# Fitting a minibinder to an IS630 transposase

A tryptophan sits on a helix of this bacterial IS630 family transposase, our target. The site around it includes strands bearing hydrophobic side chains and a loop with two prolines and a tyrosine. The binder is a three-helix minibinder of 65 residues. All structures and binding effects here are computed, and none has been tested by experiment.

Target sequence: MVTAERERLTRPRRLRLLFQDEARFGRISELYRCWAPPGSRPACPQQLVREAVYVFAAVSPSDGRLVAAIEPKADTATMSRFLELTAHAFPDERLIMVLDGAGWHVAKALAVPDHLRLVRQPPYSPELNPVERLWLALRQQYFANRMFATLGAVTDQLKMATEELAANPGTVRSLTLFPWIELCVL

Starting binder: MLSKDDQKAAAFLLAAKIGDVLGDPEKVERYLELFEEYVKEHPLGPEIRRVLERWAREFRRRRRR

Here is the predicted structure of the unmutated complex.
């Protein structure tokens, strides 16, 4: 006979805390959106509307592990695939993923892997999500003062940037390990 | 914009919710108590205080059934 406590003990898994977010990256839409300096060529409106990709990221601040995926859109199907990707990256751990949860928690079709649990952060608290520091670093280090001719070039830049960050867990840890995060795991 | 006190209060409440997901009632109660003591001793921004206190009340109500 196995109780709930015994079941946890007979399938011991290390707990891993993750923070998740997604962000939109465009070619140059913010630099010439609604205004331009005199003499500038106007932006193509169709390019501005259609020229973005999304980066999904999950970070474990305690050791700087990063899982990232680049997708053409941010919907329930892409989020479900991202959760599965994250679960495959940590197959032997119990995963707690903290997220904003605005759109995803109402999506009944969201597929959540068995060893992963979602926790919604409080509303109006983006400062609590350390992935925001990752977005800032991506924009400043890999996208500042750059213009991209195609969406493929944006995708290639994001791929390079996320692979470099993932290869440097010390850097990711330094960006994301807020002092209060240690309180959450005690 | 959250102050450091606001963030710490929210972190205690987040830790309580993590305990609930893990099925750890002692952790839930410990962090809810820490949250409640913290907000008594530290002035929070009025909007975030209201949000966090509402979140905590809804969380306690659910647990009492």
């Amino acid at each position: 006979m196995v109780t709930a406590e015994r079941e946890r003990l007979t399938r011991p898994r290390r707990l891993r805390l993750l923070f998740q977010d997604e962000a939109r990256f465009g070619r140059i839409s913010e630099l010439y959106r609604c205004w331009a300096p005199p003499g500038s060529r106007p932006a193509c409106p169709q390019q501005l509307v259609r020229e973005a990709v999304y980066v999904f990221a999950a970070v474990s601040p305690s050791d700087g592990r990063l899982v990232a995926a680049i997708e053409p859109k941010a919907d329930t199907a892409t989020m479900s695939r991202f959760l599965e990707l994250t679960a495959h990256a940590f197959p032997d751990e119990r995963l707690i993923m903290v997220l904003d949860g605005a759109g995803w928690h109402v999506a009944k079709a969201l597929a959540v892997p068995d060893h992963l649990r979602l926790v919604r952060q409080p509303p109006y608290s983006p400062e609590l999500n350390p992935v925001e520091r990752l977005w800032l670093a991506l924009r400043q280090q890999y996208f500042a003062n750059r213009m991209f001719a195609t969406l493929g070039a944006v995708t290639d830049q994001l791929k390079m940037a996320t692979e470099e960050l993932a290869a440097n867990p010390g850097t990711v840890r330094s960006l994301t390990l807020f002092p209060w995060i240690e309180l959450c795991v005690l | 914009m959250l102050s450091k006190d606001d963030q710490k209060a929210a972190a205690f409440l987040l830790a309580a919710k993590i305990g609930d997901v893990l099925g750890d009632p002692e952790k839930v109660e410990r962090y809810l108590e820490l949250f409640e003591e913290y907000v008594k001793e530290h002035p929070l921004g009025p909007e975030i205080r209201r949000v966090l206190e509402r979140w905590a009340r809804e969380f306690r109500r659910r647990r009492r059934r």

Each variant is built from and compared with the best design so far, called the reference. Residues belong to the binder unless marked as the target's.

## Around the target's tryptophan

Q: If we change A to I at position 15 and W to F at position 55, does binding suffer?

A: Yes, predicted binding suffers badly. In the starting design, A15 on helix 1 touches target C184, while W55 on helix 3 lies against target R120, Q121 and P122. The variant cannot be placed reliably on the target, so there are no new contacts to explain the loss.

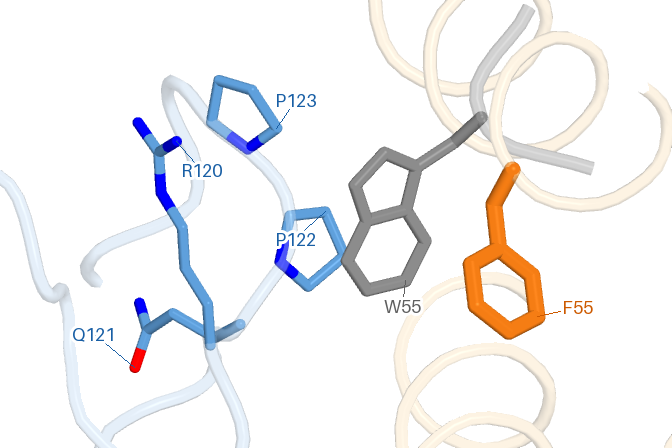
W to F at position 55, overlaid on the earlier pose, with the old side chain gray, the new one orange and target R120, Q121, P122 and P123 blue. Dashes in these pictures mark polar contacts in a single prediction; the text counts only contacts that most of the models share.

Q: Is A to I at position 15, with G to D at position 45, expected to enhance or reduce affinity?

A: It is expected to enhance it, and both changes enter the reference. I15 reaches target W180 and L183 as well as C184, plausibly filling hydrophobic space that alanine leaves empty. Loop position 45 has no lasting target contact before or after, though it could contribute indirectly. Since isoleucine is accepted here, suspicion for the previous loss falls on F55.

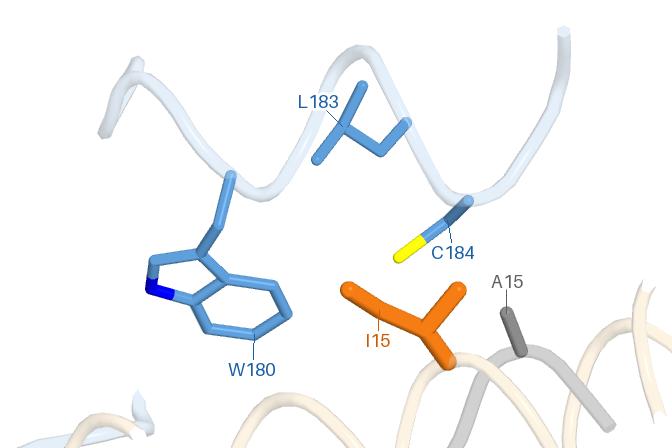
A to I at position 15, beside target W180, L183 and C184.

Q: Is the binder worse than the reference after L to Y at position 14, K to Y at position 27 and I to F at position 48?

A: Yes, it is predicted to bind far worse. Y14 keeps target V98 and W180 and hydrogen-bonds to target Q121. However, Y27 on helix 2 trades lysine's hydrogen bond to the target's L183 backbone for packing against target L186, and F48 shifts from target Y124 to L128. The binder's N-terminal end also loses contacts, so the cost may be shared.

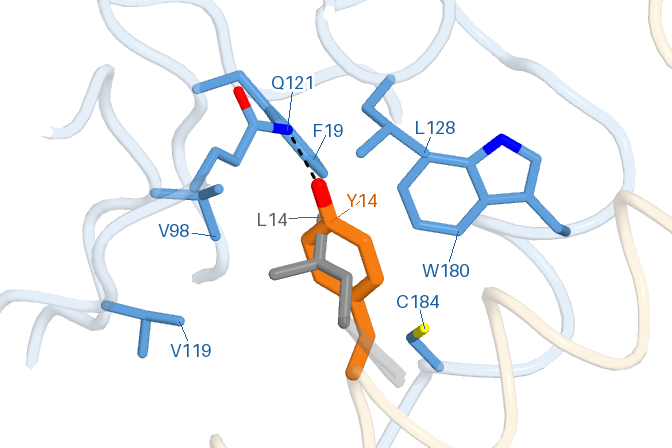
L to Y at position 14, among target V98, Q121, L128 and W180.

## The strands and the tyrosine loop

Q: Is binding preserved, improved or reduced following V to L at position 21, K to R at position 27 and Y to F at position 31?

A: Sharply reduced, the prediction says. L21 keeps target I96 but exchanges target R117 for V119, and its backbone hydrogen bond to target R94 disappears. R27 loses the bond to target L183, suggesting that positive charge alone is not enough there. Position 31 only grazes target L183 with either ring.

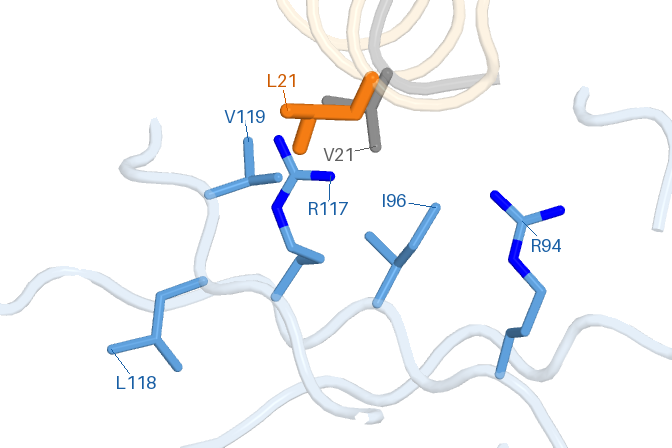
V to L at position 21, near target R94, I96, R117 and V119.

Q: Would binding suffer with L to F at position 2, L to E at position 22 and I to V at position 48?

A: Yes, modelled binding weakens. F2 loses a backbone hydrogen bond to target E127, while V48 still meets target Y124. E22 keeps target L15 but lets go of target I96, and its charged carboxylate probably suits this oily patch poorly.

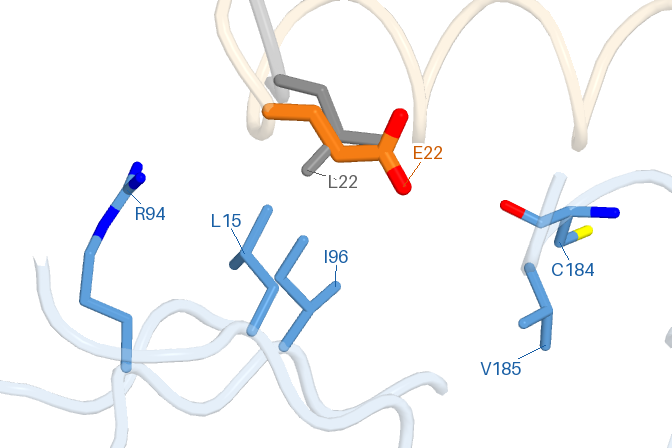
L to E at position 22, near target L15, R94 and I96.

Q: Should L to F at position 2, A to K at position 11 and L to Y at position 14 raise or lower affinity?

A: They are expected to lower it. Y14 touches more of the target than leucine does, adding target F19, S125 and L128, and K11 lies against target L128 and W180. Placing a charge beside those hydrophobic residues may offset the gains, as may F2's lost hydrogen bond to target E127.

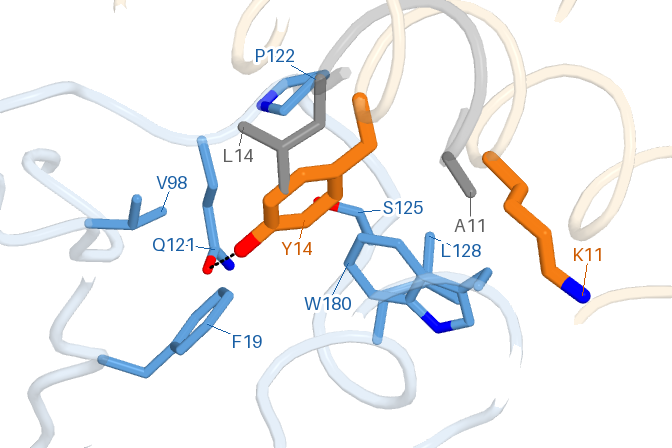
L to Y at position 14 and A to K at position 11, among target F19, V98, Q121, L128 and W180.

Q: Does the binder fall behind the reference after V to A at position 51 and W to F at position 55?

A: Yes, far behind in predicted binding. In the reference, V51 and W55 together cover target P122, P123 and Y124. The variant has no dependable modelled placement, perhaps because shrinking both side chains leaves too little surface against those rings.

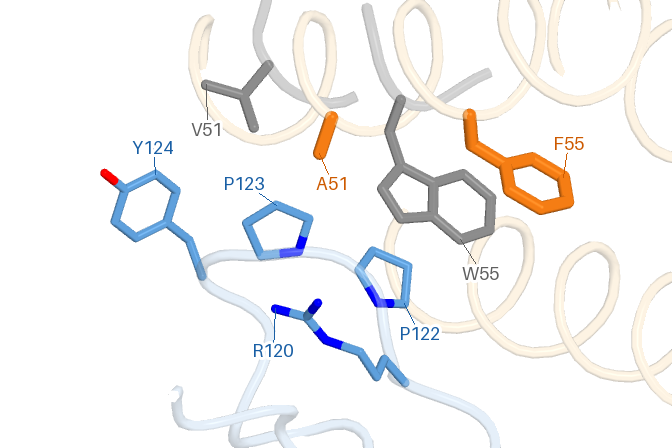
W to F at position 55 and V to A at position 51, overlaid on the earlier pose beside target R120, P122, P123 and Y124.

Q: Does binding hold, improve or decline with L to S at position 2, I to V at position 15 and V to W at position 21?

A: It is computed to decline steeply. S2 gives up leucine's hold on target Y124, S125 and E127, and the shorter V15 no longer reaches target W180. Bulky W21 rests on target R117 and V119, losing target I96 and the hydrogen bond to target R94.

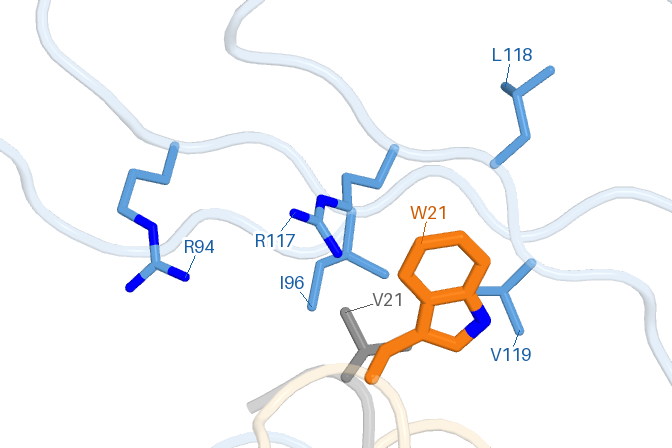
V to W at position 21, near target R94, I96, R117 and V119.

## Along the binder's first helix

Q: If we change A to L at position 11, L to F at position 22 and K to I at position 27, does binding suffer?

A: Yes, predicted binding drops a long way. L11 adds target L128, and F22 retains target L15 and I96. The I27 side chain cannot donate lysine's hydrogen bond and loses steady contact with the target, a plausible cause that this variant does not isolate.

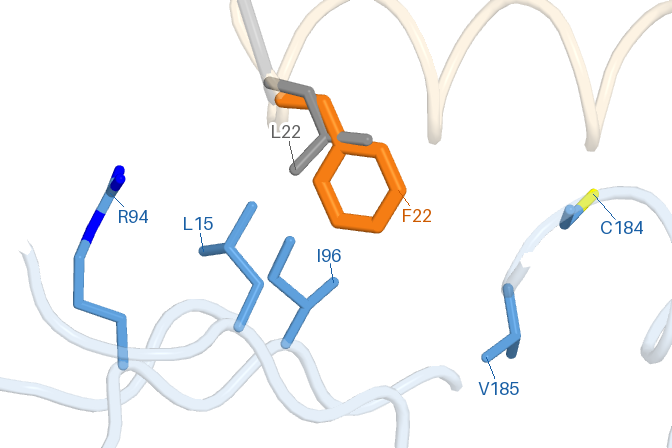
L to F at position 22, near target L15, I96 and C184.

Q: Are L to P at position 2 and L to I at position 22 likely to enhance or reduce affinity?

A: They are predicted to enhance it, and this variant becomes the reference. P2 keeps only target Y124, and I22 only target L15. Elsewhere, A11 takes over target L128 from A10, and I18 gains target L17. These contacts do not clearly explain the gain, but they suggest that the backbone bond from position 2 to target E127 is dispensable.

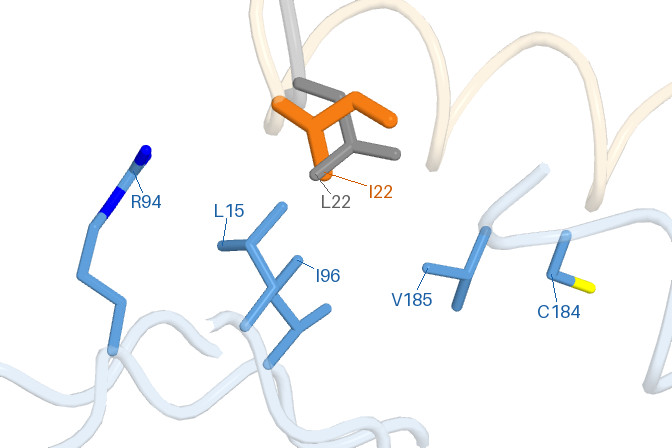
L to I at position 22, near target L15, I96 and C184.

Q: Is this a worse binder than the reference after A to N at position 10, V to A at position 21 and I to M at position 22?

A: No, it is predicted to bind better, and all three changes carry forward. Where A10 simply touches target P122, N10 hydrogen-bonds to target E127 and the target's Y124 backbone, so its amide appears well suited to this polar edge. A21 keeps target I96 and R117, though the bond to target R94 goes. Flexible M22 spans target L15 and I96. No single change can claim the gain.

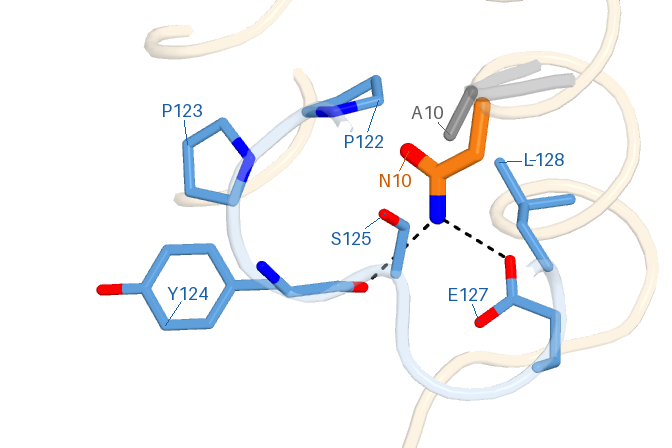
A to N at position 10, beside target Y124, S125, E127 and L128.

## The hydrophobic center and its rim

Q: Is binding preserved, improved or reduced following A to V at position 11, L to A at position 14 and Y to L at position 31?

A: Predicted binding is reduced. V11 meets target W180, but A14 loses leucine's contacts with target V98, Q121 and L128, probably leaving a central gap. L31 has no consistent target contact, and N10 loses both hydrogen bonds.

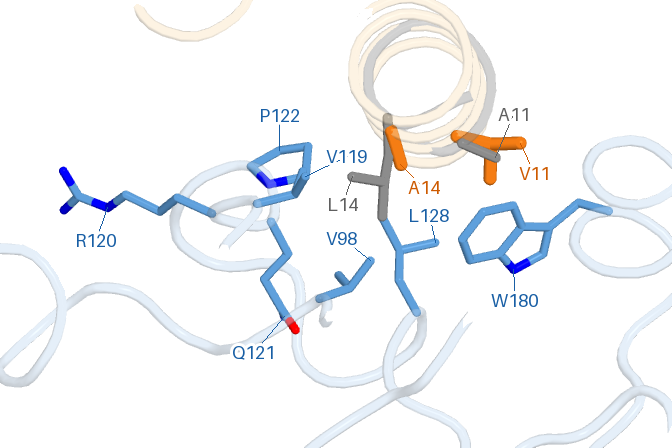
L to A at position 14 and A to V at position 11, among target V98, Q121, L128 and W180.

Q: Would I to N at position 18, M to Q at position 22 and K to P at position 27 hurt binding?

A: Yes, severely, according to the prediction, which yields no trustworthy bound arrangement. In the reference, I18 nestles among target L17, V98, W180 and C184, with M22 covering target L15 and I96. Polar amides likely match that surface poorly. Proline also cannot replace K27's hydrogen bonds to the target backbone at L183, C184 and L186.

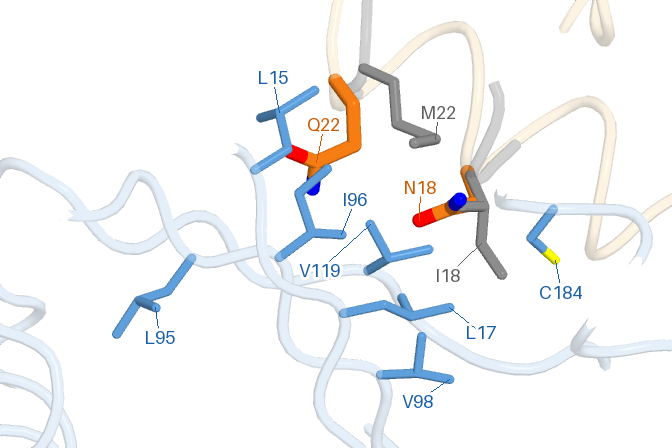
I to N at position 18 and M to Q at position 22, overlaid on the earlier pose near target L15, L17, I96 and V98.

Q: Are Q to L at position 7 and W to F at position 55 expected to strengthen or weaken affinity?

A: They are expected to weaken it. L7 still touches target E127, but nearby N10 loses its hydrogen bonds. W55 spans target R120 through P123, whereas F55 makes no stable contact, suggesting that the smaller ring lacks the reach.

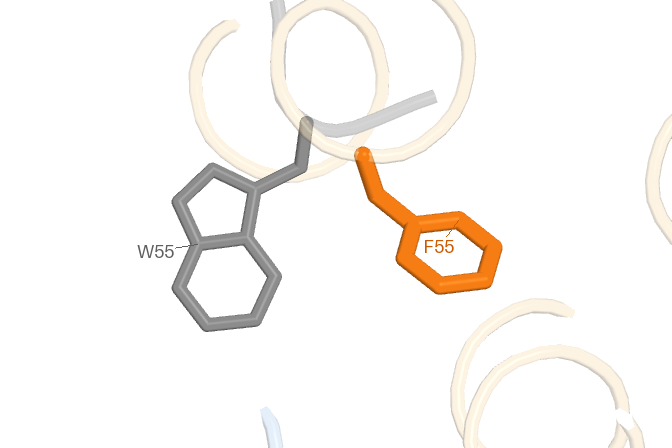
W to F at position 55, with the old binder overlaid on the new pose.

Q: Is binding worse than the reference's after I to Y at position 18, A to E at position 21 and M to F at position 22?

A: Yes, modelled binding is much worse, even though E21 forms a salt bridge with target R117. Y18 leaves isoleucine's niche for target L15 and I96, while F22 exchanges target I96 for R94. The two rings may be too bulky for helix 1 to seat as before.

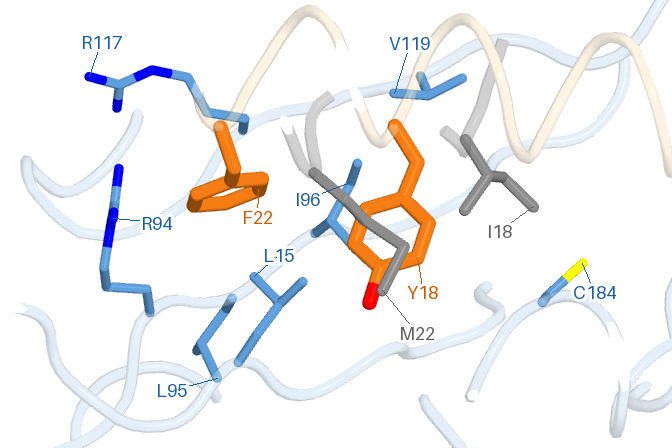
I to Y at position 18 and M to F at position 22, near target L15, R94, I96 and R117.

## The whole interface

The best design is the variant that introduces N10, A21 and M22, inheriting P2, I15 and D45. It is predicted to bind far better than the start, with a confidently modelled interface.

Final binder: MPSKDDQKANAFLLIAKIGDAMGDPEKVERYLELFEEYVKEHPLDPEIRRVLERWAREFRRRRRR

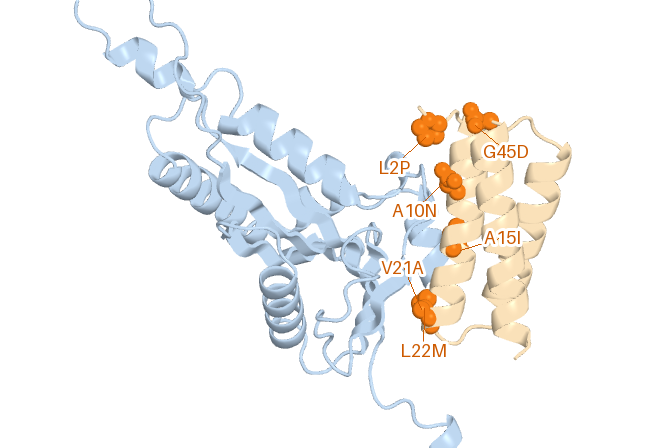
The final complex, with the target pale blue, the binder pale orange and side chains that differ from the start shown as orange spheres.

Because every variant combines changes, this target's preferences at single positions are inferences. The predictions favor an aliphatic stripe on helix 1: L14, I15 and I18 around target W180, and methionine, isoleucine or leucine at position 22 against target L15. Position 21 fares best small, as alanine or valine.

At the rim, they favor hydrogen-bond donors: N10 for target Y124 and E127, and K27 for the target backbone around L183. On helix 3, they favor the broad ring of W55 over the target's prolines, supported by I48, V51 and L52.

The predictions argue against aromatic rings at positions 14, 18 and 22, alanine at 14, polar side chains at 18 or 22, larger residues at 21, replacing K27, and trimming W55 to phenylalanine.